Design review of an antibody Fv against the Tissierellia molybdopterin synthase sulfur carrier subunit

Target sequence: MKVEVRYFATLRSKGIKKETIELPNEMQVSELLEKLNIKDEDVAILLVNGIITTSDTIIQDKDTISLFPPVGGG

Starting Fv: VH: EVQLQQSGTVLARPGASVKMSCEASGYDITEDPVHWVKQRPGQGLEWIGAIDAKRDRTSYIQKFKGKAKLTAVTSTTSVYMELSSLTNEDSAVYYCTLDDQDNDIEYWGQGTLVTVSA VL: EIVLTQSPVTLSVTPGDSVSLSCRASRDILYALHWFQQTSHESPRLLIKYVYYRASGIPSRFSGSGSGTDFTLSINSVETEDFGMYFCQQSYTPTATFGGGTKLEIK

Predicted starting complex, target first:
């Protein structure tokens, strides 16, 4: 299955705004974040297909996952 | 350069239907959903619905279920909205919008004016 | 159905004043709150998404704060081009509703 990951603000520090990732099976967002070496504390807002959700959400084929980092004093 | 070009002004009678278009040039409409917004003269913004061509899904606010119908033609990067059983309450400007998250920008069409009069 | 209530309905200020516009949600929407501006008879434009993130090209005098049910758009030192309508929008649900708007007008 293929999913798209979109990075915002400081999560773009490696110069990547988005990438397509091929996954062997459905998994929780938390498992995907581990594969990407992204800690839960580095993500303040998590979207799946434009809808805010939590990291226990199951990723499906063609999903778009958007990651926003914490902002100071917010 | 991304542009959302909407079809021209419609003058319609009560009870008729109208189908308006939104052509996205420079953008693949399967990247992000296209949304539709209503604005009556001198009034605020009212969200109608969205079409997610990538996932073959449409969503509507309850008021517009059965009233509005959204379709997409990905080969021409166009989205259409059909409004049925028109009344004076449907006289408004209708916008299509698209959020380009990669570039932190939201595109809005110029609007389509629909005027419903006897 | 999520209802967004904007206040005040109208805010009259002099250029150079700093202002705050309120948007209150009928239920917790976390950070799924966006701000739009509509000046003159043009299409609305996005100012801020997800409470804090200014859209491309938006001046730093615009900032957002809040979470949950209470949100604020702040304009530090209003400029003449800032007069117009301001709308909040939620995207917590797929049915992305708008607030009723705040009119920012010259005093």
């Amino acid at each position: 299955m293929k999913v798209e990951v979109r990075y915002f603000a400081t999560l773009r520090s490696k110069g990547i705004k988005k990438e397509t990732i091929e996954l062997p099976n459905e998994m929780q967002v938390s498992e995907l974040l581990e594969k990407l070496n992204i800690k839960d504390e580095d993500v303040a807002i998590l979207l799946v297909n434009g809808i805010i959700t939590t990291s226990d959400t199951i990723i499906q084929d063609k999903d778009t996952i958007s990651l926003f980092p914490p902002v100071g004093g917010g | 350069e991304v542009q959302l070009q909407q079809s021209g002004t419609v003058l319609a009678r009560p009870g008729a239907s109208v189908k308006m278009s939104c052509e996205a040039s420079g953008y693949d409409i399967t990247e992000d959903p296209v949304h539709w917004v209503k604005q009556r003269p001198g009034q605020g913004l009212e969200w109608i619905g969205a079409i997610d061509a990538k996932r073959d899904r449409t969503s509507y606010i309850q008021k517009f279920k059965g009233k509005a119908k959204l379709t997409a033609v990905t080969s021409t990067t166009s989205v259409y909205m059909e409004l049925s059983s028109l009344t004076n309450e449907d006289s408004a400007v209708y916008y299509c919008t698209l959020d380009d998250q990669d570039n932190d920008i939201e595109y809005w069409g110029q609007g389509t004016l629909v005027t419903v009069s006897a | 159905e999520i209802v967004l209530t904007q206040s005040p309905v109208t805010l009259s200020v002099t250029p150079g004043d700093s202002v705050s516009l309120s948007c209150r949600a009928s239920r917790d929407i976390l950070y799924a709150l966006h701000w739009f501006q509509q000046t003159s008879h043009e299409s609305p434009r996005l100012l801020i998404k997800y409470v804090y993130y200014r859209a491309s090209g938006i001046p730093s005098r615009f900032s957002g704060s809040g979470s949950g049910t209470d949100f604020t758009l702040s304009i530090n030192s209003v400029e003449t081009e800032d007069f117009g309508m301001y709308f909040c929008q939620q995207s917590y649900t797929p049915t992305a509703t708008f607030g009723g708007g705040t009119k920012l007008e010259i005093k």

The site lay mostly on the target's strands and adjoining loops. In the starting design, the heavy chain met a largely polar area comprising R6, R12, K17, K18, N49, K62, T64 and S66. The light chain covered a hydrophobic patch formed by I45, L47, I51, I52, F68 and V71.

Binder residues carry H: or L: and are numbered sequentially along each chain, while target residues have no prefix. Each variant was built on and compared with the best design so far, called the template. All structures and effects on binding came from computational prediction, and none was measured.

The H:R55S change was predicted to hurt binding badly. In CDR-H2, the arginine had rested against N49 and hydrogen-bonded to N49, T64 and the backbone of K62. With serine, the Fv could not be placed reliably on the target. Serine is probably too short to bridge these partners, and the starting design remained the template.

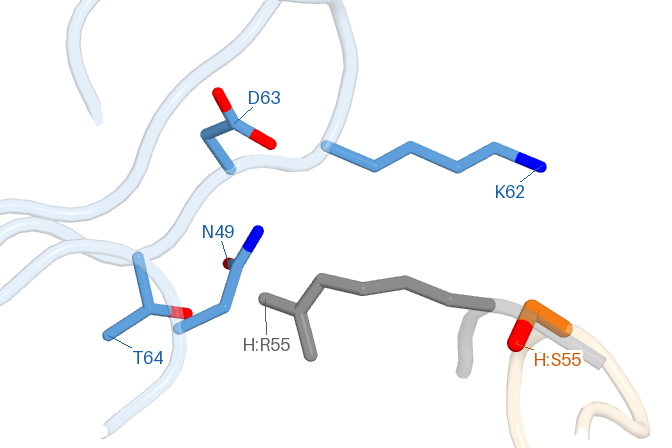
H:R55S laid onto the earlier pose near N49, K62, D63 and T64, with the old side chain gray, the new one orange and target residues blue. Dashes in these pictures mark polar contacts in a single prediction; the description keeps to bonds found in a majority of the models.

In terms of predicted binding, L:Y53F was an improvement over the template. This CDR-L2 tyrosine had lain against F68 and V71 and hydrogen-bonded to the backbone of P69. Phenylalanine gave up that bond but packed against A9, F68, P69 and V71. The ring apparently mattered more than the hydroxyl in these nonpolar surroundings, and the change was carried forward.

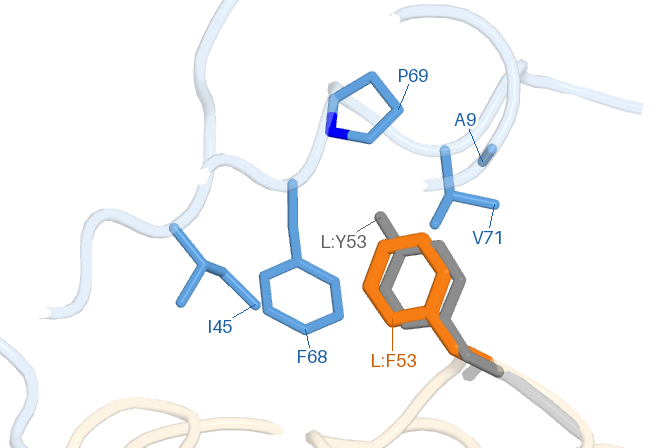
L:Y53F with target residues A9, I45, F68, P69 and V71.

After H:D104E, the binder was expected to bind much more loosely. The CDR-H3 aspartate had formed a salt bridge with R12, whereas the glutamate variant had no dependable pose. Since the charge was unchanged, the extra methylene may have spoiled the geometry of the pair or of the loop. Aspartate stayed.

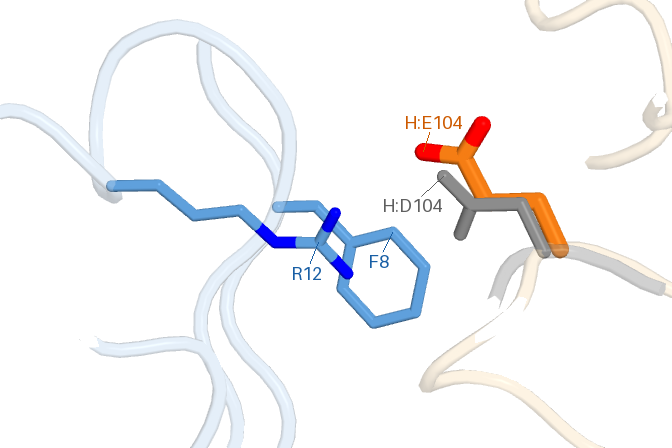
H:D104E with target residues F8 and R12.

The modelled interface with H:D102T was better than that of the template. Aspartate, also in CDR-H3, had packed against K18 and formed a salt bridge with it. Threonine instead leaned on K17, and its backbone hydrogen-bonded to R12. A compact, branched residue may have seated the loop well enough to outweigh the lost charge pair. This variant became the template.

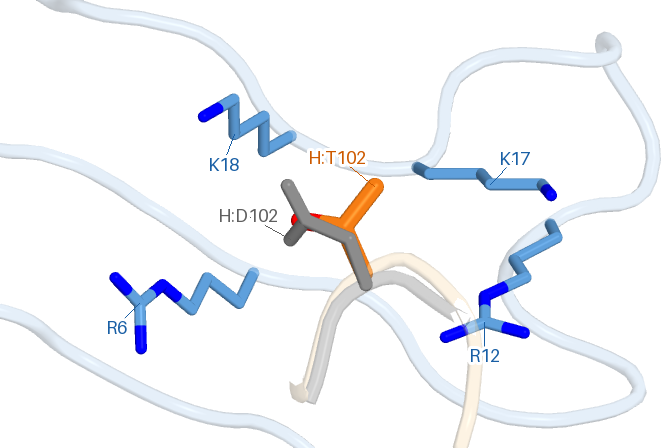
H:D102T with target residues R6, R12, K17 and K18.

As far as predicted binding went, L:Y50R/L:Y92L was strongly detrimental. L:Y50 in CDR-L2 had covered I45, L47 and F68, while L:Y92 in CDR-L3 had only grazed I51. No reliable pose emerged, and neither change was kept. Placing a charge on the hydrophobic patch was a plausible cause, though this variant alone could not separate the two changes.

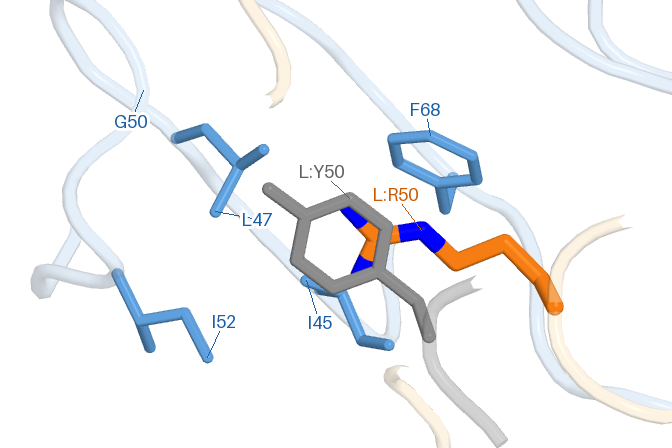
L:Y50R with target residues I45, L47, G50, I52 and F68.

H:T102Y/L:Y50G, when placed in the template, shifted predicted binding sharply for the worse. The threonine had contacted R12 and K17, and the tyrosine I45, L47 and F68, but the variant's position on the target was uncertain. Glycine could have left the hydrophobic patch uncovered, or the new tyrosine could have crowded CDR-H3. The blame could not be divided, and both changes were dropped.

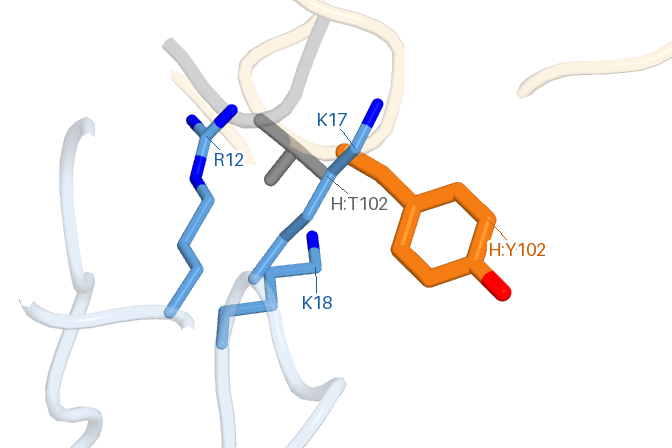
H:T102Y with target residues R12, K17 and K18.

The H:V34F change was about neutral for predicted binding. Neither valine nor phenylalanine made lasting contact with the target from this CDR-H1 position, which probably explains the indifference. Elsewhere, H:Q101 stopped packing against R6 at no evident cost. The template kept valine.

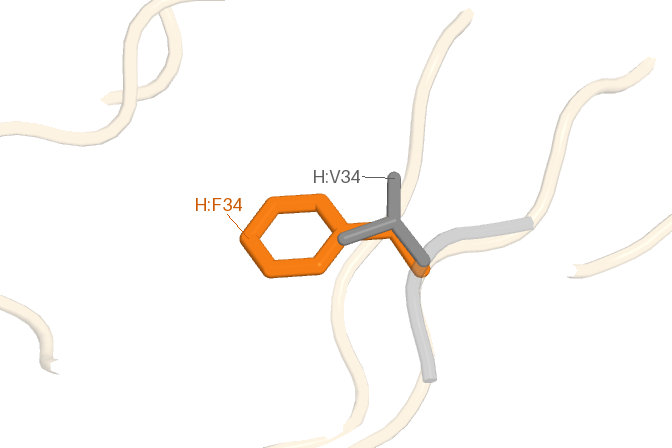
H:V34F, with no target residue close enough to be drawn.

In terms of computed binding, L:Y50R alone was a large step backward. The ring's contacts with I45, L47 and F68 again gave way to an unreliable pose, so arginine was enough to cause the loss without L:Y92L. A flexible, charged side chain is likely a poor partner for three nonpolar residues. The change was discarded.

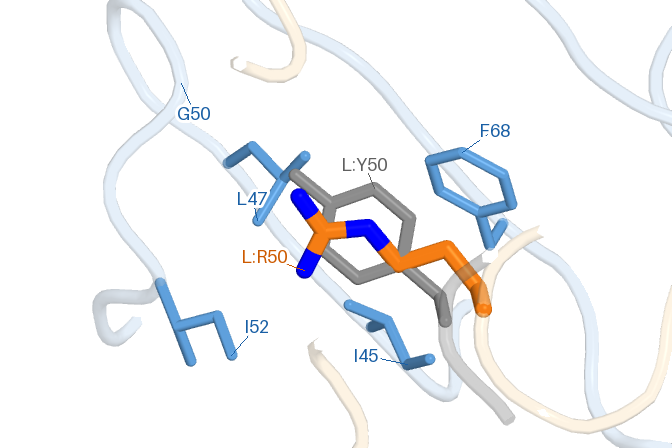
L:Y50R, as a single change, with target residues I45, L47, G50, I52 and F68.

After L:F53P, the model suggested far looser binding. Proline kept none of the ring's contacts with A9, F68, P69 and V71. In CDR-L1, L:Y31 picked up F68 and the backbone of P69, L:L30 traded I52 for I45, and L:A32 lost I52. These new contacts apparently could not replace the ring, and proline may also have strained CDR-L2. Phenylalanine stayed.

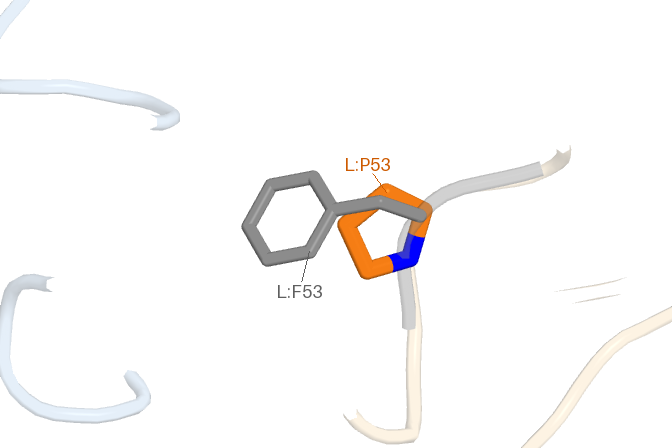
L:F53P with the old binder laid onto the new pose and no target residue close enough to be drawn.

The predicted interface with L:Y50M was much worse than that of the template. Methionine still reached I45, L47 and F68 and even added I52. In CDR-H3, H:Q101 lost its hydrogen bond to R6, H:T102 switched from K17 to K18, and H:D104 gained contact with F8. The local contacts did not explain the loss, but a rigid ring may hold the whole Fv in place better than a flexible chain. Tyrosine was retained.

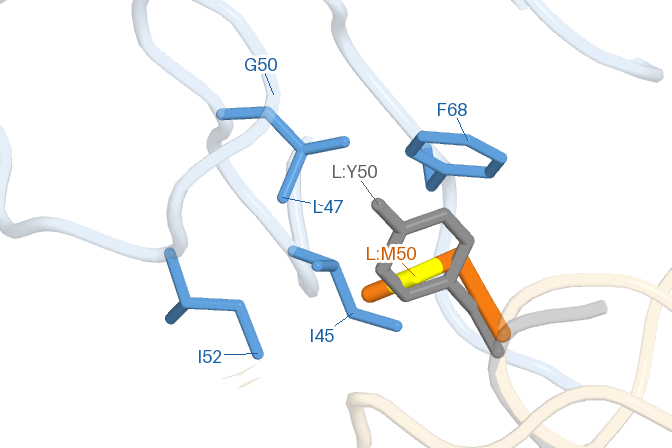
L:Y50M with target residues I45, L47, G50, I52 and F68.

As far as modelled binding went, L:F53S was highly detrimental. Where the ring had packed against A9, F68, P69 and V71, serine merely brushed F8. Much as with proline, L:Y31 took up P69 while L:L30 and L:A32 lost I52. A small polar residue seemed unable to fill this space, and the template was unchanged.

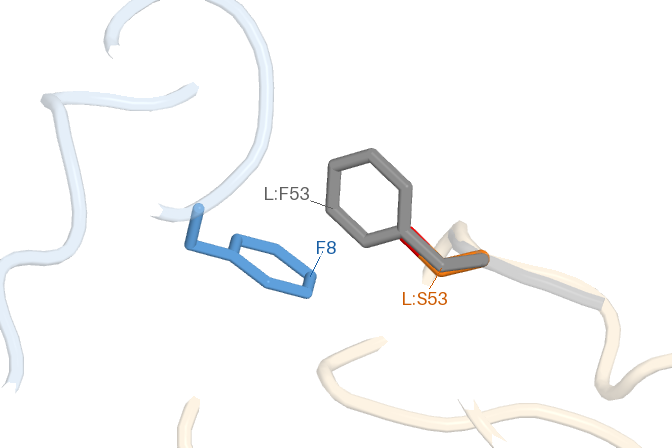
L:F53S with the old binder laid onto the new pose and target residue F8 drawn.

H:N103F, when placed in the template, had a strongly unfavorable effect on predicted binding. The CDR-H3 asparagine had made only slight contact with K17, and phenylalanine found no stable partner. The pose moved, and H:Q101 lost its hydrogen bonds to R12 and S66. The bulky ring may have disturbed the loop and with it the contacts of a neighbor. It was not adopted.

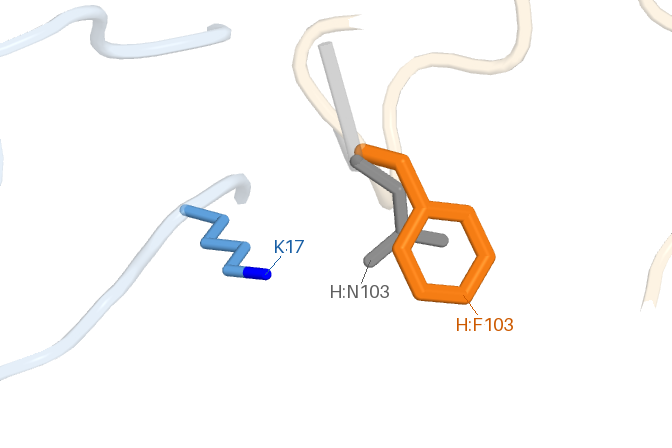
H:N103F with target residue K17.

The L:F53M change was predicted to hurt binding severely. Methionine kept F68 and added F8 but lost A9, P69 and V71, and L:L30 and L:A32 again came off I52. Together with proline and serine, this suggested that the position needed the broad face of an aromatic ring, with hydrophobicity alone falling short. The template kept phenylalanine.

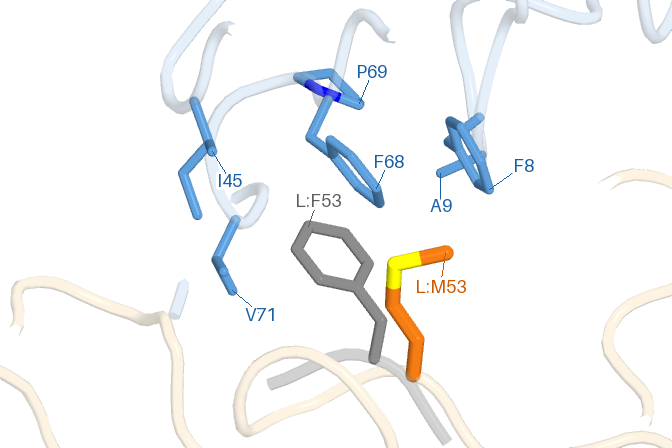
L:F53M with target residues F8, A9, I45, F68, P69 and V71.

In terms of expected binding, H:T102G was a major step backward. Glycine lost both the packing against K17 and the backbone hydrogen bond to R12, and neighboring H:Q101 lost its hydrogen bonds to R6 and R12. Because backbone bonds vanished too, the side chain had probably helped to hold CDR-H3 in shape. Glycine was not carried forward.

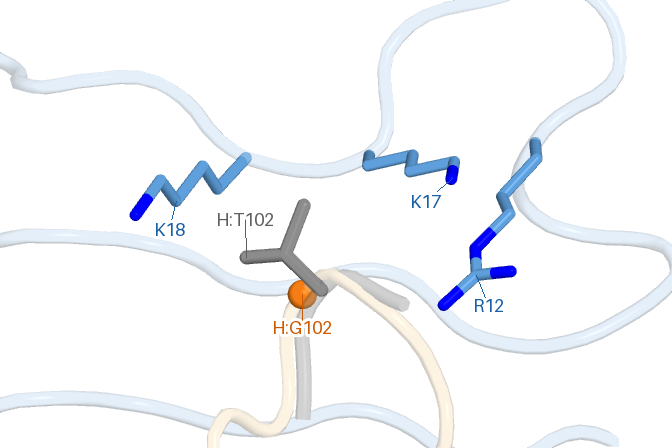
H:T102G with target residues R12, K17 and K18.

After H:T102V/L:P94E, the binder was predicted to bind more tightly. Valine kept the backbone bond to R12 and the contact with K17, and also packed against R6 and K18, while H:Q101 gave up its packing on R6. Valine has threonine's shape with a methyl in place of the hydroxyl, which may suit the aliphatic stems of these basic residues. In CDR-L3, glutamate lay against I51 as proline had. Neither change was tested alone, so the gain belonged to the pair, and both were kept.

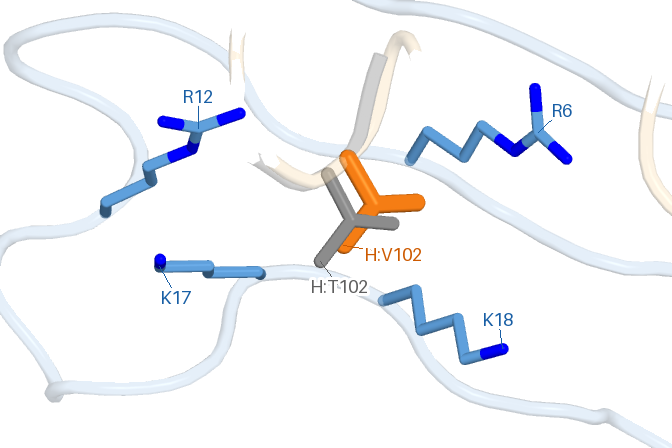
H:T102V with target residues R6, R12, K17 and K18.

That variant was the best design overall, differing from the start by H:D102V/L:Y53F/L:P94E. It had a confidently modelled interface and was predicted to bind far better than the starting Fv.

Final Fv: VH: EVQLQQSGTVLARPGASVKMSCEASGYDITEDPVHWVKQRPGQGLEWIGAIDAKRDRTSYIQKFKGKAKLTAVTSTTSVYMELSSLTNEDSAVYYCTLDDQVNDIEYWGQGTLVTVSA VL: EIVLTQSPVTLSVTPGDSVSLSCRASRDILYALHWFQQTSHESPRLLIKYVYFRASGIPSRFSGSGSGTDFTLSINSVETEDFGMYFCQQSYTETATFGGGTKLEIK

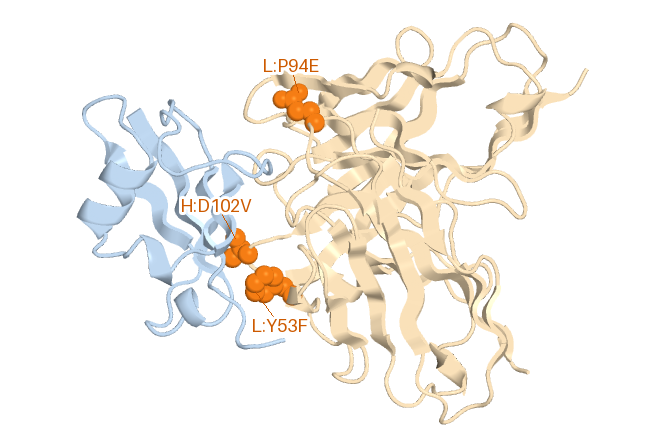
The final complex, with the target pale blue, the binder pale orange and side chains that differ from the start as orange spheres.

On the hydrophobic side of this target, the predictions favored two aromatic rings in CDR-L2: L:Y50 over I45, L47 and F68, and L:F53 against A9, F68, P69 and V71. On the polar side, they favored the long reach of H:R55 toward N49, K62 and T64, and the short acidic H:D104 opposite R12. Heavy position 102 did best with a small beta-branched residue, threonine or, alongside L:P94E, valine. H:Q101 bonding to R6 and S66, H:D32 pairing with R6 and H:E31 pairing with K18 were also part of the final interface, though these residues were never varied.

The predictions argued against replacing either ring with a small, charged or flexible residue, shortening H:R55 to serine, or lengthening H:D104 to glutamate. They also disfavored glycine at heavy position 102 and a bulky ring in place of H:N103, which hydrogen-bonded to K17 in the final design.